A helical minibinder against a rubrerythrin diiron-binding domain protein

The starting design was an 85-residue minibinder that laid its first and third helices against a mostly helical site on a rubrerythrin diiron-binding domain-containing protein from unclassified Euryarchaeota. Every structure and binding outcome described here was predicted by computation, and none was measured.

Target sequence: MTYSYDEVALECEFAQCRTFGSVIRYALDLEMTAAAFYDDAKNKGLVKDAVADLFEKLATEHKKRKDLLEHTRREKLNEMILEPIDNIDSAMFKPELKKLSELDAKGAIAQALELEDKSNQFYAEASKEAKSLLAEAARILVKMGKENSENASKLKALQ

Starting binder sequence: NNSSEASEEEIKEITNTTIEQIFDILEKDDKEEILKELKELEDKLKQLIKEVAQQPPSEGNEFLIFVLKDLIFYVKDQIKEVENQ

Here is the predicted structure of the unmutated complex.
């Protein structure tokens, strides 16, 4: 685990995502936040049984998504940093984050849904901004958004 | 622009040069040397932001600062990755 959920600060220093690379950077922050949340909630015993099993799988999924995004950024790092897009206001997609000490088991599922829903919304909007040079990155974001929707359905089934 | 505004070509040159430096550092064998040089590069980029911020505001300089912050983010991310090896 690379960092603690309660110490996460989704502070978008770039309130406006002005390049596709800044989109990917915010996506990385969202994935790291989700992975940390699922790991920490499970490890602290906030959730049990089927919910704990799902959280373990979702933590693994978000770590793999983080790795894929990092690889995608590195392959085209120059273009990621330099290629402008129409601005995306990342603050519109910032999940509300409650500390684990403030959550019970039901609250943990609600927090998970907030993370998955906000990421889904961000990926749907961000994928529209890629030009042909970055079309594969856009396809990756579309797929990730669909996965967020599937994750939300699984979480709702356990509420 | 003139002497105070970063041109598109200058921003590309700074970016490409910095990326080359990052990858050259990461290819080294010694973890402690990699960390030292990445932290030194981070400091150089921060100093460059301060120098650009002393110039009159302009669209070119605002974008250069944006790019430099993105490069710093990438360097910090690489430092974390190396520390976790």
């Amino acid at each position: 685990m690379t960092y603690s959920y309660d110490e996460v600060a989704l502070e978008c220093e770039f309130a406006q995502c002005r390049t596709f690379g800044s989109v990917i950077r915010y996506a990385l922050d969202l994935e790291m936040t989700a992975a940390a949340f699922y790991d920490d909630a499970k490890n602290k015993g906030l959730v049990k049984d089927a919910v704990a099993d799902l959280f373990e799988k979702l933590a693994t999924e978000h770590k793999k998504r983080k790795d894929l995004l990092e690889h995608t950024r590195r392959e085209k790092l120059n273009e990621m940093i330099l290629e402008p897009i129409d601005n995306i206001d990342s603050a519109m997609f910032k999940p509300e984050l409650k500390k684990l000490s403030e959550l019970d088991a039901k609250g943990a599922i609600a927090q998970a849904l907030e993370l998955e829903d906000k990421s889904n919304q961000f990926y749907a909007e961000a994928s529209k901004e890629a030009k042909s040079l970055l079309a594969e990155a856009a396809r990756i974001l579309v797929k990730m958004g669909k996965e967020n929707s599937e994750n939300a359905s699984k979480l709702k089934a356990l509420q | 622009n003139n002497s105070s505004e970063a041109s598109e070509e200058e921003i590309k040159e700074i970016t490409n040069t910095t990326i080359e430096q990052i990858f050259d550092i990461l290819e080294k064998d010694d973890k402690e040397e990699i960390l030292k040089e990445l932290k030194e590069l981070e400091d150089k980029l921060k100093q460059l932001i301060k120098e650009v911020a002393q110039q009159p505001p302009s669209e070119g300089n605002e974008f250069l600062i944006f790019v430099l912050k993105d490069l710093i983010f990438y360097v910090k991310d690489q430092i974390k990755e190396v520390e976790n090896q």

From helix 1, the binder's K12, T15, I19 and F23 lay along the target's R74, L77, I81 and L82, while N16 hydrogen-bonded to target N78. From helix 3, V67, L71 and Y74 joined this largely hydrophobic patch, and F63, F66 and F73 covered the target between R18 and R25. Binder D70, D77 and E81 formed salt bridges with target R25, R73 and K66, respectively. Each mutant of the binder was built on the running best and compared with it.

The first mutant combined F23M, at a ring resting on target R74 and L77, with E62R, at a glutamate that only grazed target R18. Predicted binding was reduced. No reliable bound arrangement emerged. Losing the ring may have mattered, as may placing one arginine near another.

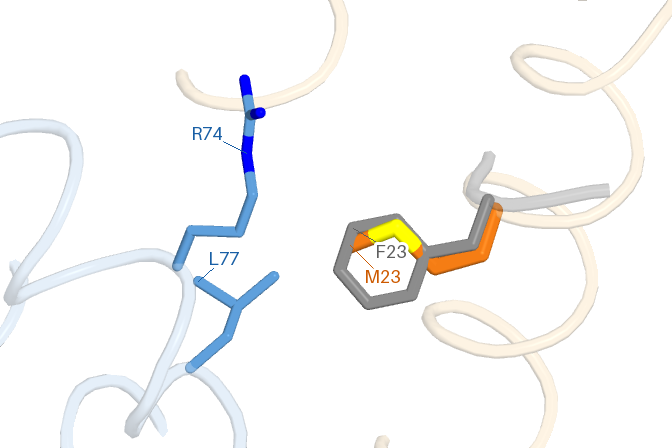
F23M beside target R74 and L77, with the old side chain in gray, the new one in orange and the target's residues in blue. Only one of the repeated predictions is pictured each time, with dashes for its possible hydrogen bonds; a bond that most other predictions lack is treated as absent in the text.

F23L alone replaced the same ring against target R74 and L77. Predicted affinity fell, and the binder again could not be placed with confidence. Since leucine is also hydrophobic, the size or flat face of phenylalanine was probably what counted.

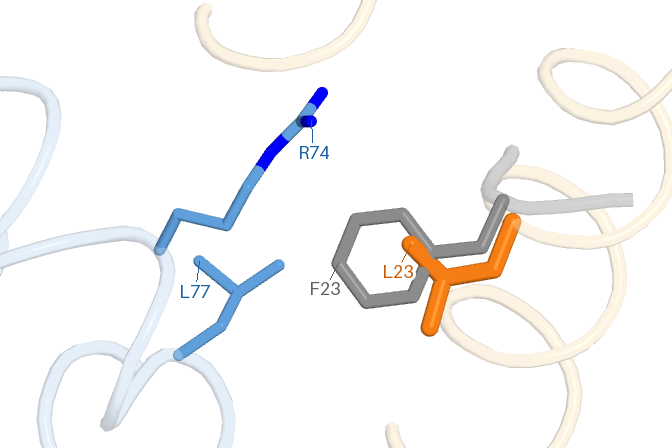
F23L with target R74 and L77.

L26F enlarged a residue at the fringe of target R74, and Y74W enlarged one lying on target R73 and L77. Together they were predicted to diminish binding greatly. The complex was left uncertain, perhaps because one or both rings lacked room.

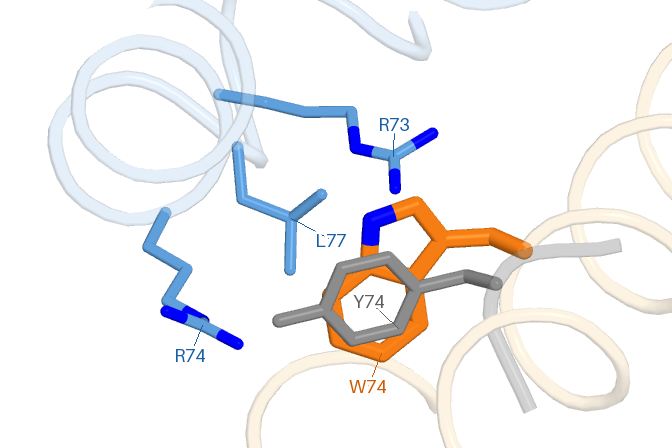
Y74W with target R73, R74 and L77.

K12R altered the lysine touching target L82, while F66E put an acid in place of the ring covering target R18, T19 and S22. Predicted binding was reduced, with no dependable model of the complex. Stripping away the aromatic surface seems a likelier cause than the conservative exchange at position 12.

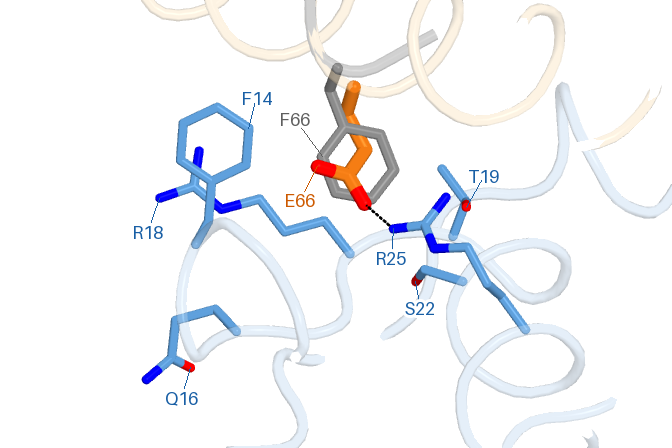
F66E amid target F14, Q16, R18, T19, S22 and R25.

D70K and F73K replaced an aspartate paired with target R25 and a ring packed against that same arginine. Predicted affinity fell steeply. The binder found no convincing position, plausibly because both lysines brought positive charge toward R25.

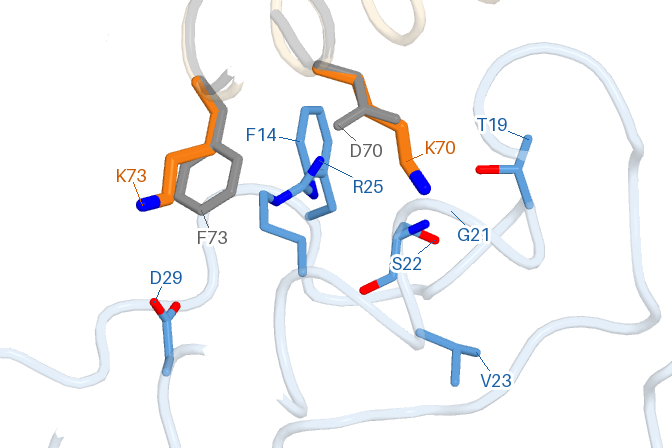
D70K and F73K, overlaid on the earlier pose, near target T19, G21, S22, R25 and D29.

T15V exchanged a hydroxyl for a methyl group on a residue touching target I81 and L82. Predicted binding was improved, and this mutant became the running best. Valine kept the same partners, so the gain probably came from offering them a fully nonpolar side chain of nearly the same shape.

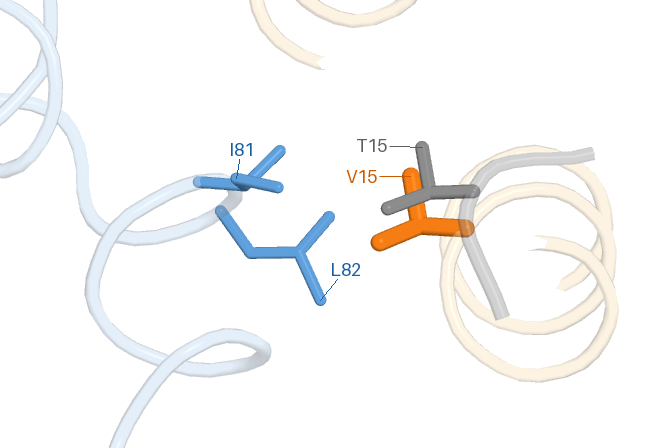
T15V with target I81 and L82.

I19V shortened a side chain on target L77 and N78, and F73Q replaced the ring on target R25. Predicted affinity rose, and both mutations were carried forward. The new residues retained their partners, while binder F63 reached target P84, and binder D70 gained a hydrogen bond to target T19 and contact with I81. Less bulk may have let the helices settle closer, though neither mutation can be credited separately.

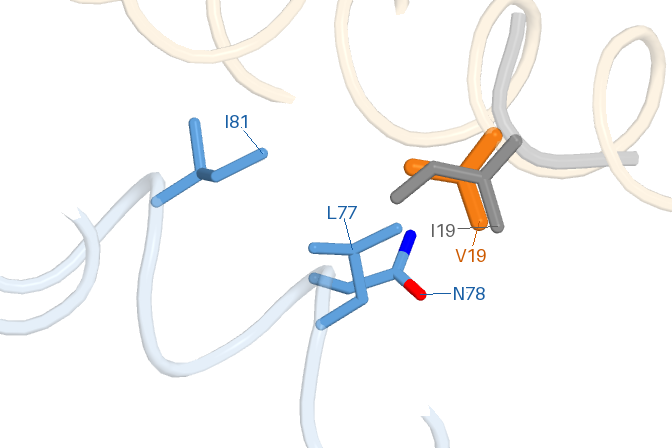
I19V with target L77, N78 and I81.

N16D introduced a charge at the residue hydrogen-bonded to target N78. Predicted binding was essentially unchanged, so asparagine stayed. Aspartate preserved the bond, which suggests that either side chain could serve. Binder V15 gained contact with N78, while a salt bridge between binder K76 and target E13 disappeared.

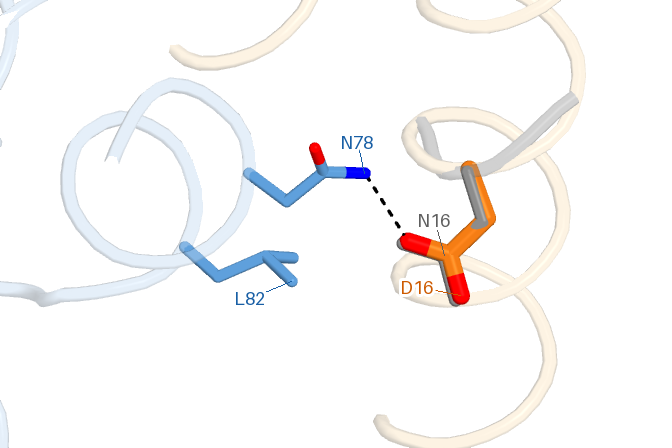
N16D with target N78 and L82.

T18S changed a residue with no consistent target contact, and K69H changed one leaning on target F14. The pair was predicted to boost binding and joined the running best. Neither new residue touched the target steadily, but binder V15 now met target N78, F63 met L82, and D70 met G21. The benefit was apparently indirect, and the contacts did not reveal which mutation caused it.

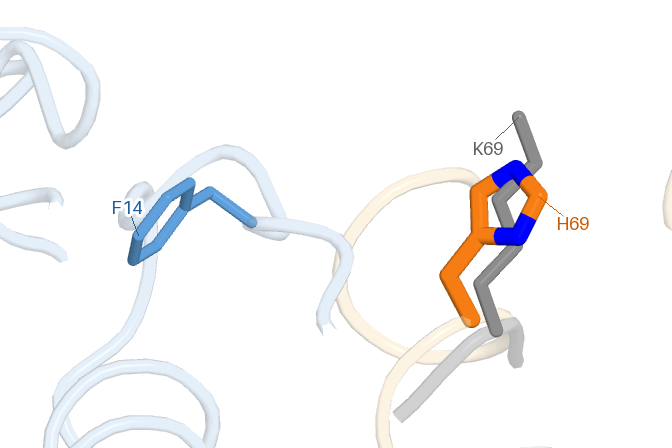
K69H near target F14.

F23D replaced the ring on target R74 and L77, and F63L replaced the ring spanning target T19, L82 and P84. Predicted binding was sharply reduced. Neither replacement held on to the target, so the binder seems to have lost hydrophobic support at both ends of the interface.

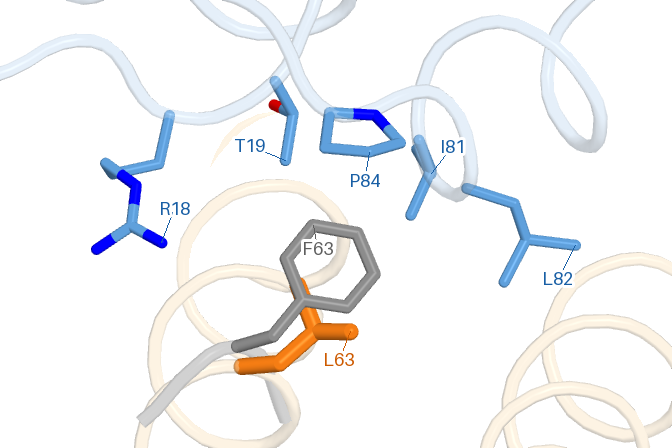
F63L with target R18, T19, I81, L82 and P84.

V15Y and Q73Y placed tyrosines where valine had met target N78, I81 and L82 and glutamine had met target R25. Predicted affinity dropped a long way, and no trustworthy complex was obtained. Crowding at position 15 is a reasonable suspicion, since the starting design had accommodated a ring at 73.

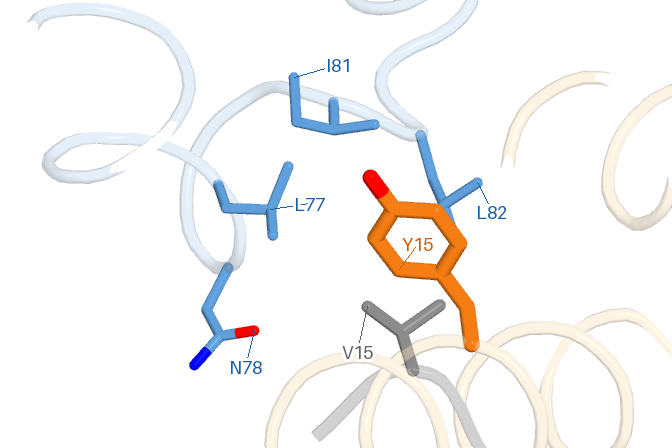
V15Y with target L77, N78, I81 and L82.

V19I restored isoleucine against target L77 and N78, while F23Y added a hydroxyl to the ring on target R74 and L77. This mutant was predicted to diminish binding substantially. I19 kept its partners, but Y23 traded its packing for a hydrogen bond to the backbone of target R74, and binder V15 lost target N78. The new bond presumably did not repay the disturbed packing.

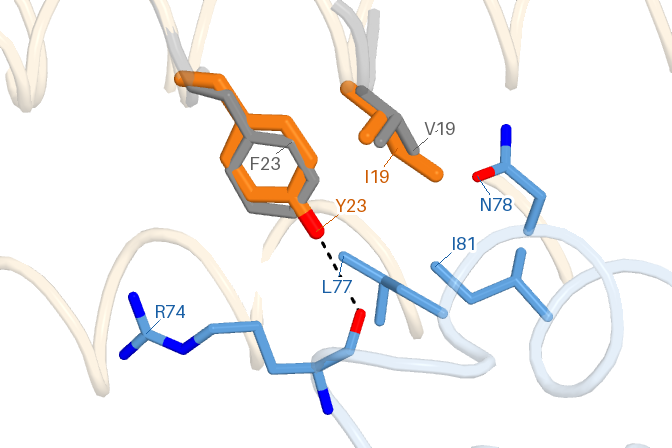
V19I and F23Y with target R74, L77, N78 and I81.

F66W enlarged the ring that by then rested on target R18, and Q73G removed the side chain touching target R25. Predicted affinity rose, making this the running best. W66 covered target A15 as well as R18, and the backbone of G73 hydrogen-bonded to R25, although binder F63 lost target T19. The broader ring, easier access for the arginine, or both may have outweighed glycine's usual cost in a helix.

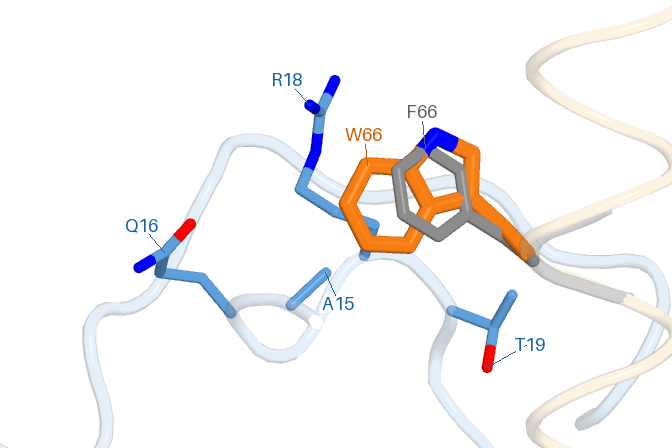
F66W with target A15, Q16, R18 and T19.

F23L, at the ring on target R74 and L77, was then paired with V67F, at a valine on target I81. Predicted binding was greatly reduced, and the binder's placement became unreliable. Leucine at 23 had already been unfavorable alone, and a ring at 67 may have added crowding.

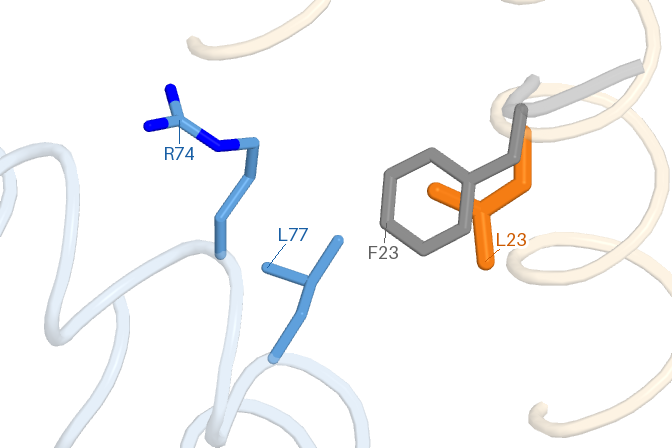
F23L, overlaid on the earlier pose, with target R74 and L77.

V15I and D70E each added a carbon, the former against target N78, I81 and L82, the latter among target T19, G21, S22 and I81. Predicted affinity fell markedly. E70 kept its partners and added a hydrogen bond to S22, with other small gains nearby, but I15 lost N78 and binder D77 stopped packing against target R25. The contacts hardly explained so large a fall, though the longer side chains may have strained a close fit.

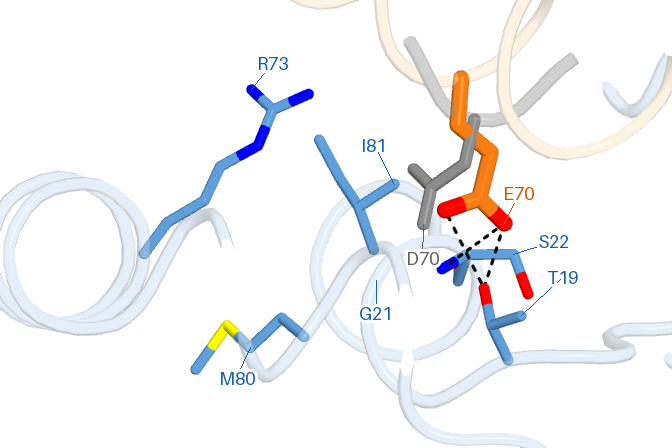
D70E with target T19, G21, S22, R73, M80 and I81.

K12E reversed the charge beside target L82, and L71W enlarged a leucine on target I81. Predicted binding was severely reduced. No credible complex formed in the model, possibly because tryptophan was too large for this central position, although the charge reversal could also have contributed.

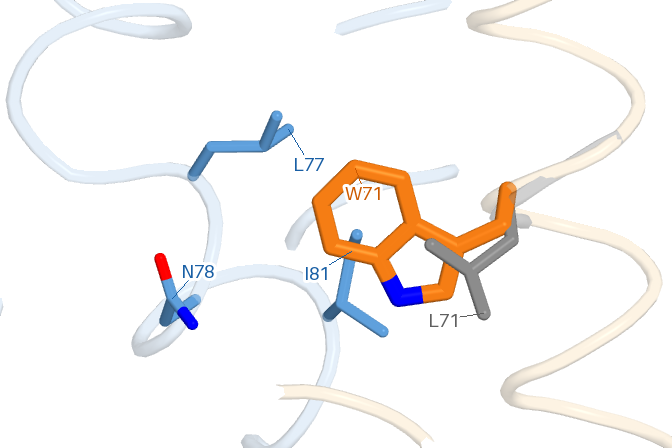
L71W, overlaid on the earlier pose, with target L77, N78 and I81.

The best design overall carried T15V, T18S, I19V, F66W, K69H and F73G, the last reached by way of glutamine. Its interface was modelled with confidence, and its predicted binding was greatly improved over the start.

Final binder sequence: NNSSEASEEEIKEIVNTSVEQIFDILEKDDKEEILKELKELEDKLKQLIKEVAQQPPSEGNEFLIWVLHDLIGYVKDQIKEVENQ

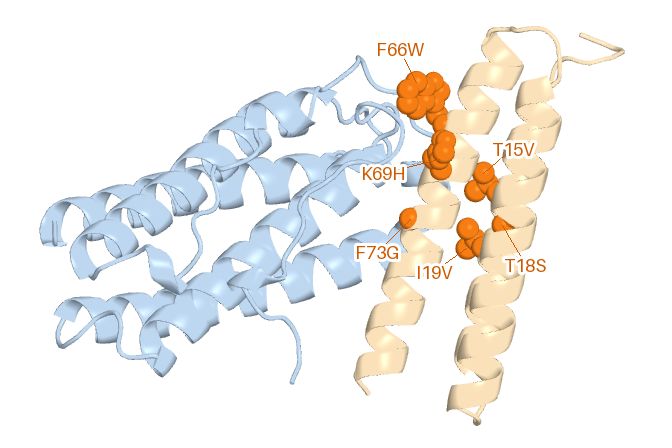
The final complex, with the target in pale blue, the binder in pale orange and the side chains that differ from the start as orange spheres.

The predictions favored covering the target's L77, I81 and L82 with compact hydrophobic residues, namely binder V15, V19, V67 and L71. Around these sat aromatic rings: F23 on target R74 and L77, Y74 on R73 and L77, F63 on L82 and P84, and W66 on A15 and R18. Polar contacts came from asparagine or aspartate at 16 facing target N78, the short acid D70 at T19 and S22, and D77 paired with R25 and R73, with a small residue at 73 leaving room for R25. The predictions disfavored replacing F23, adding bulk to the central patch, and bringing positive charge toward target R25. Only the preferences for valine over threonine at 15 and phenylalanine over leucine at 23, and the tolerance at 16, rested on single mutations; the rest were inferred from paired changes and modelled contacts.